Client: What is the target, and where does the antibody sit?

Consultant: It is a ribonucleoside-diphosphate reductase from Hyphomicrobiales, possibly just one domain. The antibody Fv covers a helical surface, the chain's end and a neighboring loop.

Client: The target sequence is: MTRKPPPYKRRCFAFNFTHEGHLYRASASRYPDGRLAEIFLDVGKFNSPLQQNAETAAVLVSLLLQHGVDADTILHSVRGPIATALEMAVAP

The starting Fv is: VH: DVQLKQSGSSLVQPSQSLSVTCTVSGFSSPIQIDHWVRQSPGKGLEWLGVIFSSGIIKYNAAFISRLSITKDNSKSQVFFKMNSLQARDTAIYYCARDEIDGNRVIGMAYWGQGTSVTVSS VL: DIQVTQTPSSLSASLGGKVTITCKTSQDVDNFLAWYQHKPGKGPRLLIHYASNLQPGIPSRFSGSGSGRDYSFSISNLEPEDIATYYCLQQYNLHTFGGGTKLEIK

Structure prediction before any mutation:
């Protein structure tokens, strides 16, 4: 599948949640047809392993979304705070 | 075939609690997002809250002090509890599950049969 | 909180006619607006999602349109089975139903 990058002019939807005692901040953007295009995940711990893992997971999930992989398929295998963020982002 | 089956009490005394259980079958997605909605004669449909597969909950602010939504994923059950009921809470209470299409939610496409609740005065 | 104003609160129309219901939201809901049909004794039925997308099995005489804060729902060629109360629902931030529109056919 060919990658469909997110639009330049996009509306971001932001939210937060707690996972294992840590507050995560997430945001998501969508294509014009309403499908998810991109997700960001932040735990506010600059240069920490937790922050680096959240950022990397968000990049990898965003690339999957932009290559047309369904959130349902991703959530069969992906766990942790990015899975919670993805589910919440699907249903704003 | 997705089915939502509700069970729980239908006649409640003032100031008592309502408990309703929603059991879901025939749904294969890991994205299991469940809502509670009521229909009252005076206000029509009101959204009460949502629970995600992770157990994250969001409530309608007007009900947050009286409402508890929980789930047991191993039994495919969602539990609704509402405290301090008054006559104005007389309504039909529904559970509903979101339909997902790829990377977006469609909306509450699957509904329970409803639980008619009367709060006697 | 996103407020939803649905008009009119009731309609009376003839078989074969057309009706239009509107919903206005207090802020842009980015087409996250759905339309539901509710009949006595049954659970609500999702008709339209994402402002204009018709659910499978819903007749094409039902339609939705709009964007931003202004949304419309229409039923053409009214049939007796269309007697119901209709609700819009914003799904952009939490969920808010409109006040409903009770449709009668004379």
């Amino acid at each position: 599948m060919t990658r469909k990058p997110p639009p330049y002019k996009r509306r971001c939807f932001a939210f937060n949640f707690t996972h294992e005692g840590h507050l995560y901040r997430a945001s998501a953007s969508r294509y014009p047809d309403g499908r998810l295009a991109e997700i960001f995940l932040d735990v506010g711990k600059f240069n920490s392993p937790l922050q680096q893992n959240a950022e990397t997971a968000a990049v990898l999930v965003s690339l999957l979304l932009q290559h047309g992989v369904d959130a349902d398929t991703i959530l069969h295998s992906v766990r942790g705070p990015i899975a919670t963020a993805l589910e919440m982002a699907v249903a704003p | 075939d997705v089915q939502l089956k509700q069970s729980g009490s239908s006649l409640v005394q003032p100031s008592q609690s309502l408990s309703v259980t929603c059991t879901v079958s025939g749904f294969s997605s890991p994205i299991q997002i469940d809502h509670w909605v009521r229909q009252s004669p005076g206000k029509g449909l009101e959204w009460l809250g949502v629970i995600f597969s992770s157990g994250i909950i969001k409530y309608n602010a007007a009900f947050i002090s009286r409402l508890s939504i929980t789930k047991d994923n191993s039994k495919s059950q969602v539990f609704f509890k509402m405290n301090s009921l008054q006559a104005r809470d007389t309504a039909i209470y529904y559970c509903a599950r979101d339909e997902i299409d790829g990377n977006r939610v469609i909306g509450m496409a699957y509904w329970g049969q409803g639980t008619s609740v009367t709060v006697s005065s | 909180d996103i407020q939803v104003t649905q008009t009119p609160s009731s309609l009376s129309a003839s078989l074969g006619g057309k009706v239009t219901i509107t919903c206005k939201t207090s802020q842009d809901v980015d087409n996250f607006l759905a339309w539901y049909q509710h009949k006595p004794g049954k659970g609500p039925r999702l008709l339209i999602h994402y402002a204009s997308n018709l659910q499978p099995g819903i007749p094409s005489r039902f339609s939705g349109s709009g964007s931003g804060r202004d949304y419309s729902f229409s039923i053409s060629n009214l049939e007796p089975e269309d007697i119901a109360t209709y609700y819009c629902l914003q799904q952009y931030n939490l969920h808010t139903f409109g006040g409903g529109t009770k449709l009668e056919i004379k």

Consultant: H: and L: mark heavy and light chain residues; target residues have no prefix. Numbering is sequential along each chain. All structures and binding changes here are computed, not measured. Each round is compared with the reference, the best design so far.

Client: What does round 1, H:N103->E with L:Y50->H, do?

Consultant: Predicted affinity falls sharply. In the reference, H:N103 in CDR-H3 rests against L36 and D70, and L:Y50 in CDR-L2 against D33. Glutamate might repel D70, but the variant has no reliable pose to confirm that.

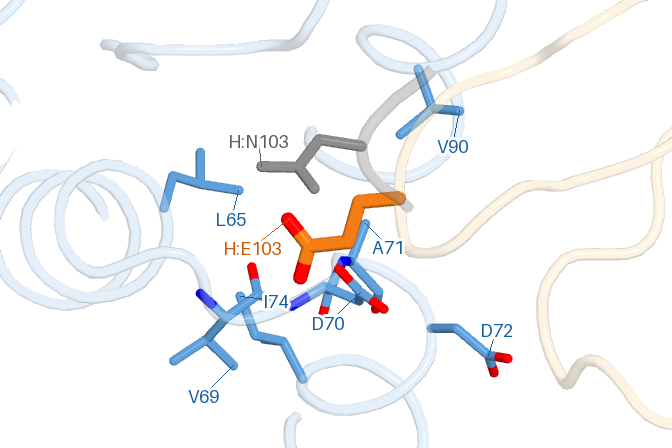
H:N103->E near V69, D70 and D72, overlaid on the earlier pose, with the old side chain gray, the new orange and target residues blue. Only one of the repeated predictions is pictured each time, with dashes for its possible hydrogen bonds; the text counts only contacts that most of the models share.

Client: Round 2 pairs H:S53->G with H:R104->G.

Consultant: The pair ranks far lower. Glycines remove the side chains that hydrogen-bond to E87 and the D33 backbone, respectively, and may loosen both loops. The placement becomes uncertain.

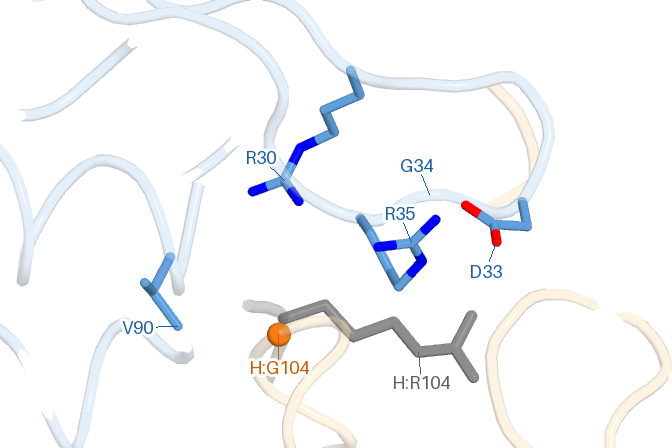
H:R104->G near D33 and R35, overlaid on the earlier pose.

Client: And round 3, H:K58->R with L:F32->L?

Consultant: Predicted affinity increases, making this the reference. Lysine only grazed M88 and P92, whereas arginine hydrogen-bonds to the N16 backbone. The smaller leucine in CDR-L1 keeps R30 but leaves P92. L:D28 and L:Y92 also gain hydrogen bonds to R11, so the cause is hard to isolate.

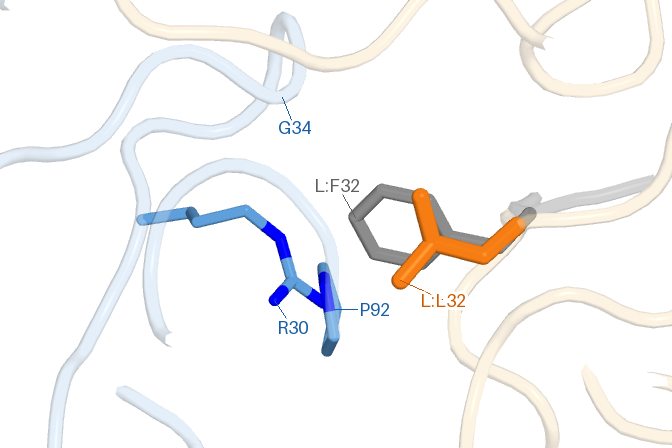
L:F32->L beside R30 and P92.

Client: Round 4 tries H:R104->H and H:V105->E.

Consultant: The calculation strongly disfavors it. Histidine loses arginine's hold on D33, G34 and R35. Valine lay against A91, a nonpolar spot probably unsuited to charge, and glutamate merely brushes K9. The pose shifts, breaking hydrogen bonds to D72 and E87.

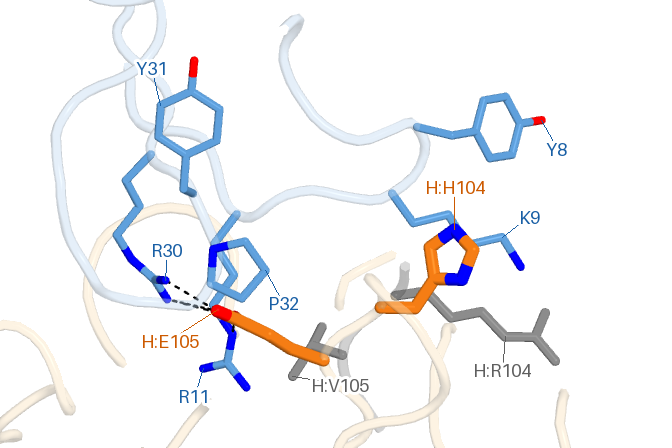
H:R104->H and H:V105->E near K9 and R11, with the old binder overlaid on the new pose.

Client: What about round 5, H:R58->V with L:Y50->A?

Consultant: Predicted affinity drops steeply. Neither short side chain keeps a steady contact. The N16 bond goes, as do tyrosine's packing on D33 and G34 and its hydrogen bonds to the P32 and G34 backbone.

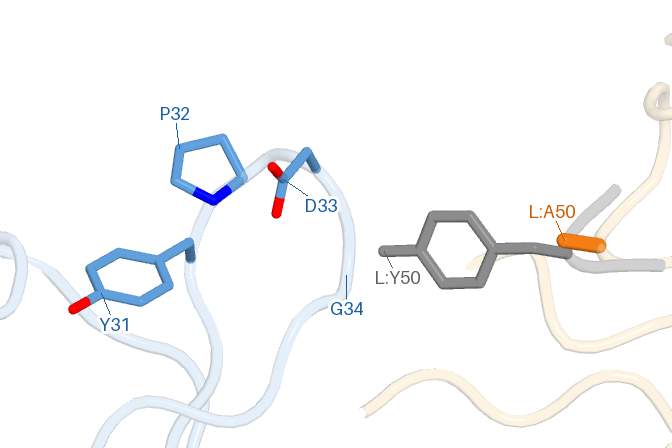
L:Y50->A beside P32, D33 and G34.

Client: Round 6 brings H:F52->Y and H:G102->N.

Consultant: This ranks higher and becomes the reference. The CDR-H2 ring still lies against E87 and M88, while its added hydroxyl can bond to the A91 backbone. Asparagine meets R35, where glycine only skimmed D70 to D72, and H:R104 gains a salt bridge with D33. Either substitution could contribute.

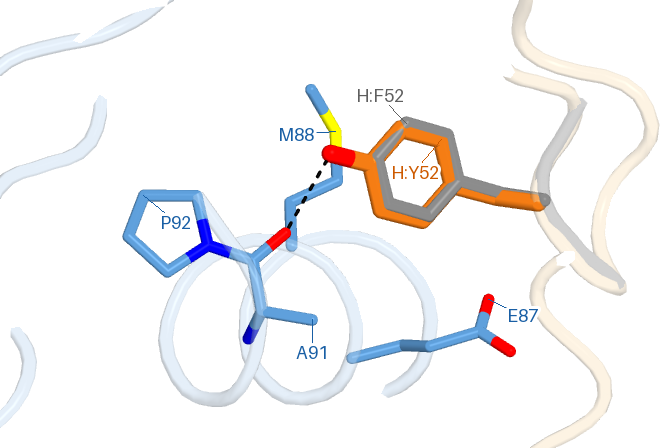
H:F52->Y among E87, M88, A91 and P92.

Client: How does round 7, H:Q32->L with L:Y50->T, fare?

Consultant: Predicted affinity decreases. Leucine makes a backbone hydrogen bond to E87, but threonine gives up tyrosine's contact with D33 and G34. H:N103 bonds to L36 and V69 and the H:R104 salt bridge also vanish, suggesting a weaker grip around that loop.

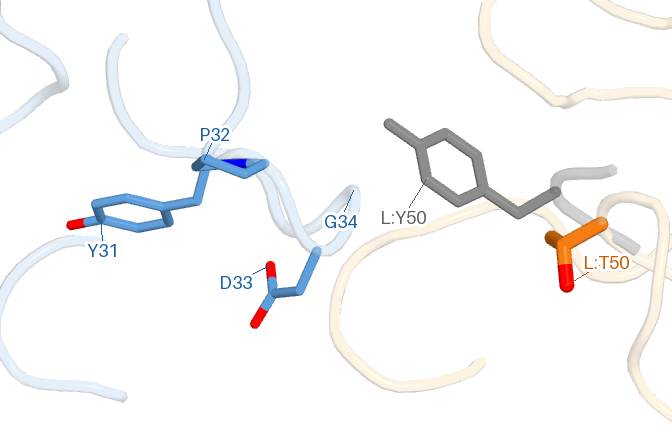
L:Y50->T beside D33 and G34.

Client: In round 8, L:V29->S accompanies L:Y92->F.

Consultant: Predicted affinity holds steady, and the reference stays. Serine, like valine, hardly reaches R11. Phenylalanine in CDR-L3 still lies against R11 but loses the hydrogen bond and the F13 contact, which both appear dispensable.

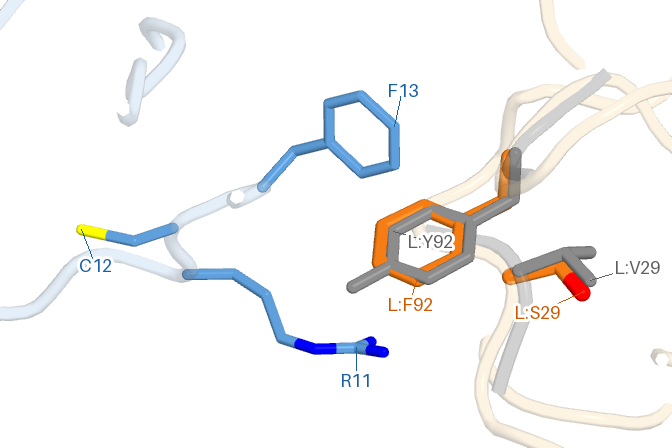
L:V29->S and L:Y92->F near R11 and F13.

Client: Round 9 introduces H:N103->W and L:D28->W.

Consultant: It ranks much lower, with no dependable pose. H:N103 was hydrogen-bonded to R30, L36, V69 and A71, and L:D28 formed a salt bridge with R11. Tryptophan may crowd the first site and cannot supply the charge for the second.

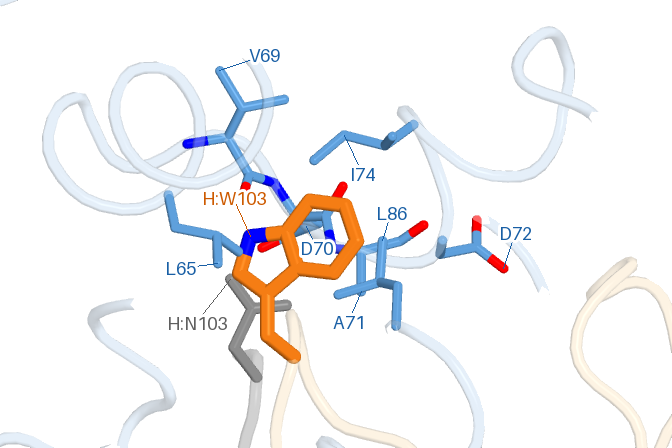
H:N103->W near L65, V69 and A71, overlaid on the earlier pose.

Client: What happens in round 10, with H:I33->V and H:D98->V?

Consultant: The calculation favors it, so both carry forward. Valine keeps isoleucine's contact with E87, and H:V98, like the aspartate, scarcely meets A91. Those contacts explain little, though H:I100 now settles against A91, and shedding a charge nearby may help.

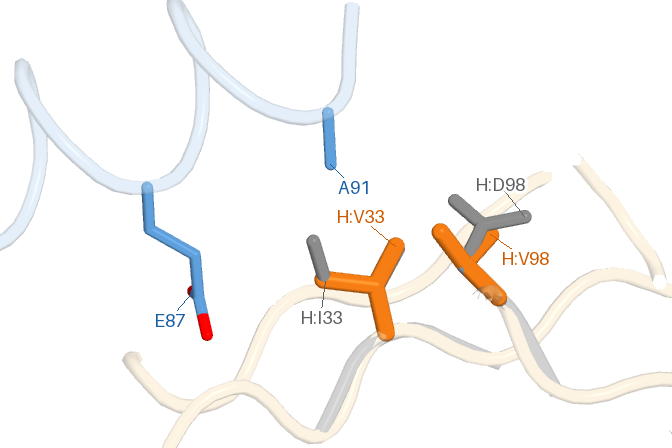
H:I33->V and H:D98->V near E87 and A91.

Client: Round 11 combines H:S29->G and H:V105->L.

Consultant: The ranking is essentially unchanged, as is the reference. Glycine drops the hydrogen bond to D72, while leucine adds A91 to valine's P92 contact. The effects may be small or may cancel.

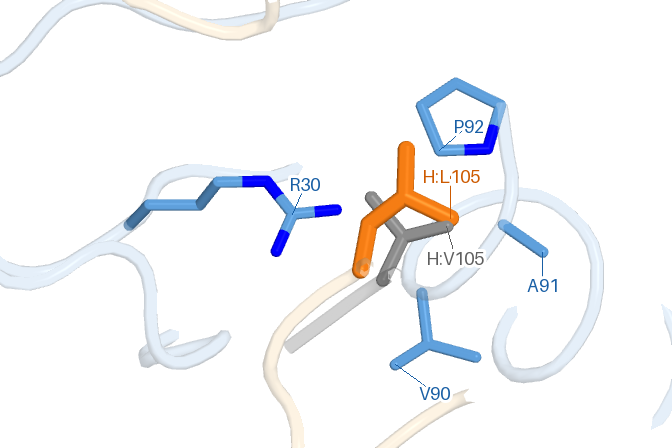
H:V105->L beside A91 and P92.

Client: And H:I100->L with L:V29->P, in round 12?

Consultant: Predicted affinity barely moves, so neither is kept. Leucine covers V90 and A91 as its isomer did, and proline loses only a marginal touch on R11.

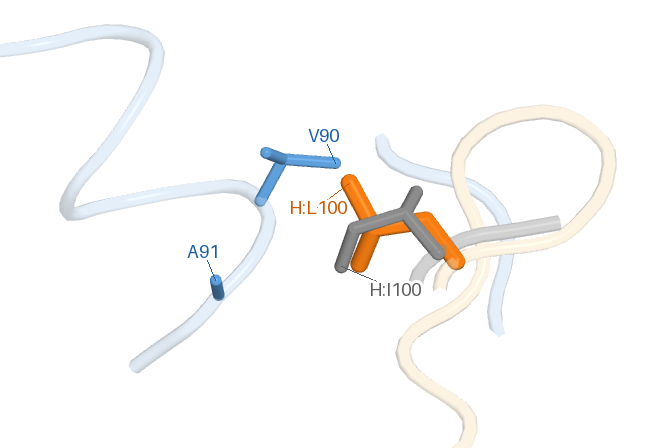
H:I100->L beside V90 and A91.

Client: Round 13 tests H:Y52->L and H:R58->K.

Consultant: Predicted affinity falls. Leucine retains E87 and M88 but cannot make tyrosine's hydrogen bonds to the A91 and P92 backbone. Lysine loses the N16 bond.

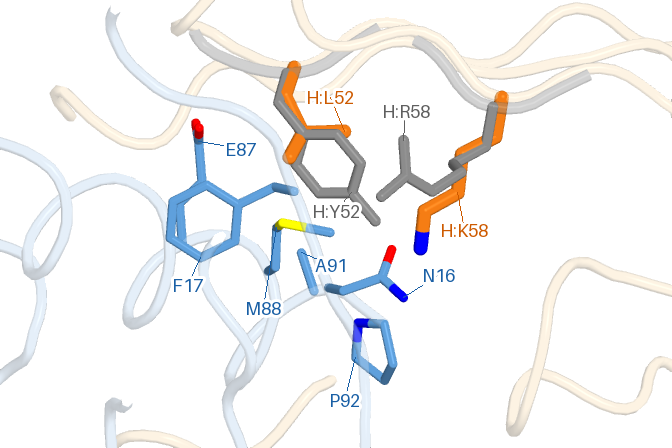
H:Y52->L and H:R58->K near N16, M88, A91 and P92.

Client: What of round 14, H:S53->I with L:L32->F?

Consultant: The variant ranks lower. Isoleucine keeps the backbone bond to E87 but replaces the hydroxyl bond with packing, probably a poorer match for a carboxylate. Phenylalanine meets R30 as leucine did, and H:Y52 loses its P92 bond.

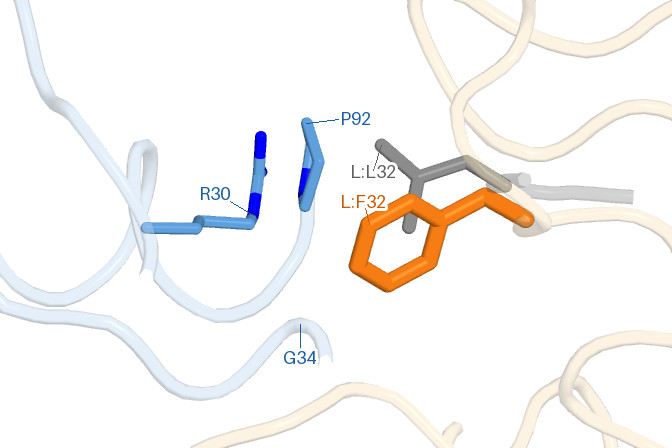
L:L32->F beside R30 and P92.

Client: Round 15 takes H:P30->A with H:R58->K.

Consultant: The calculation is indifferent, and the reference stands. Alanine in CDR-H1 keeps L75 and H76, and its backbone, now with a free amide, bonds to D72. Lysine again loses N16. Unless alanine compensates, that bond matters little, pointing to H:Y52->L as round 13's likelier cost.

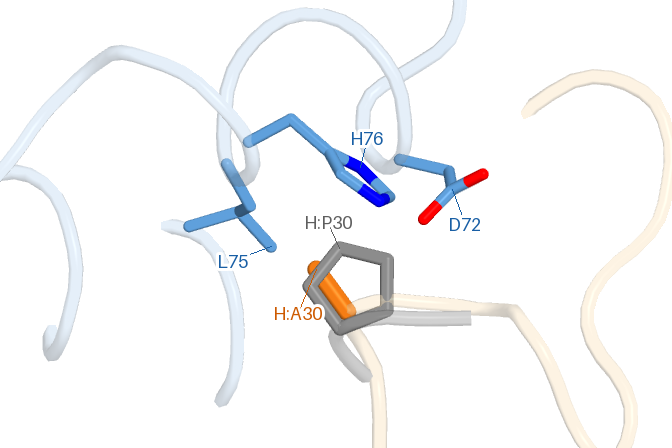
H:P30->A beside D72, L75 and H76.

Client: How about round 16, H:Y52->R with L:L32->F?

Consultant: It is disfavored by the calculation. Arginine reproduces tyrosine's contacts and phenylalanine keeps R30, so direct contacts leave this unexplained. H:Q32 and H:V33 do lose E87, although H:S54 gains a bond to it. L:L32->F, shared with round 14, could also be responsible.

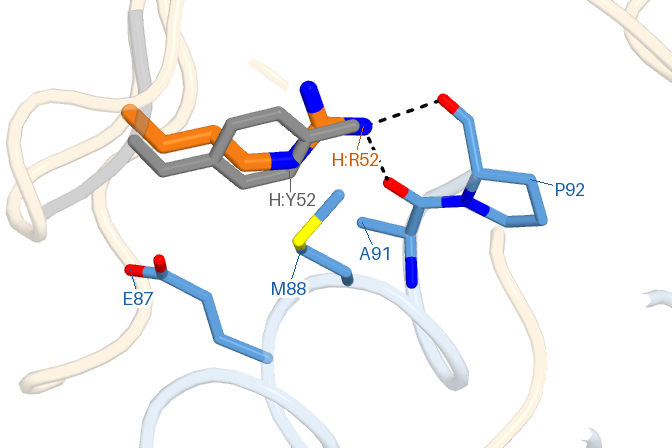
H:Y52->R among E87, M88, A91 and P92.

Client: Round 17 pairs H:Y52->V with H:N103->I.

Consultant: Predicted affinity decreases greatly. Valine keeps only E87, losing M88 and both hydrogen bonds. Isoleucine rests on R35 and D70 without asparagine's bonds to L36, V69 and A71. Both sites plausibly suffer from losing their polar groups.

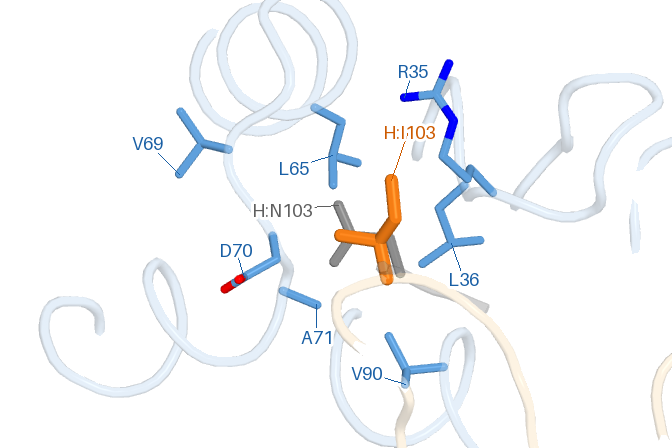
H:N103->I near R35, L36, V69 and D70.

Client: Which design is best overall?

Consultant: The round 10 design, carrying H:I33->V, H:F52->Y, H:K58->R, H:D98->V, H:G102->N and L:F32->L. It ranks far higher than the start, with a confidently predicted interface.

Its sequence is: VH: DVQLKQSGSSLVQPSQSLSVTCTVSGFSSPIQVDHWVRQSPGKGLEWLGVIYSSGIIRYNAAFISRLSITKDNSKSQVFFKMNSLQARDTAIYYCARVEIDNNRVIGMAYWGQGTSVTVSS VL: DIQVTQTPSSLSASLGGKVTITCKTSQDVDNLLAWYQHKPGKGPRLLIHYASNLQPGIPSRFSGSGSGRDYSFSISNLEPEDIATYYCLQQYNLHTFGGGTKLEIK

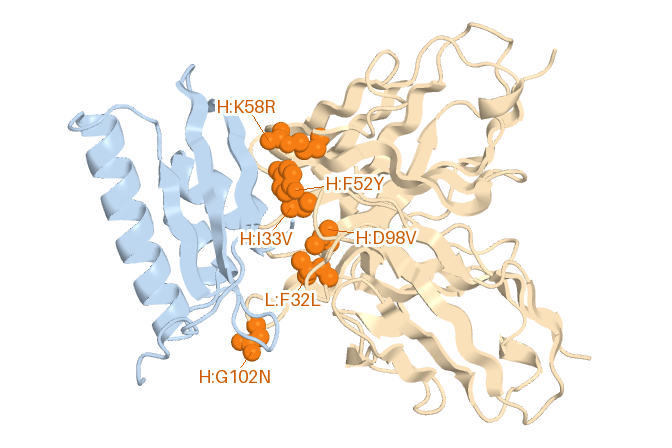
The final complex, with the target pale blue, the binder pale orange and the changed side chains as orange spheres.

Client: So what does this target want from a binder?

Consultant: The predictions favor polar groups that reach its backbone: H:Y52 for A91 and P92, H:N103 for V69 and A71, and L:Y50 for P32 and G34, with H:R104 alongside that loop. They also favor a small hydroxyl at H:S53 for E87, an acid at L:D28 for R11, and aliphatic side chains at H:I100, H:V105 and L:L32 for V90 to P92 and R30.

Substitutions at H:S29, H:P30, L:V29 and L:Y92 look tolerated, as does lysine for H:R58. The predictions argue against shrinking L:Y50, replacing H:Y52 or H:R104, putting acidic or bulky nonpolar residues at H:N103, or charging H:V105. Because substitutions come in pairs, each single-position preference remains an inference.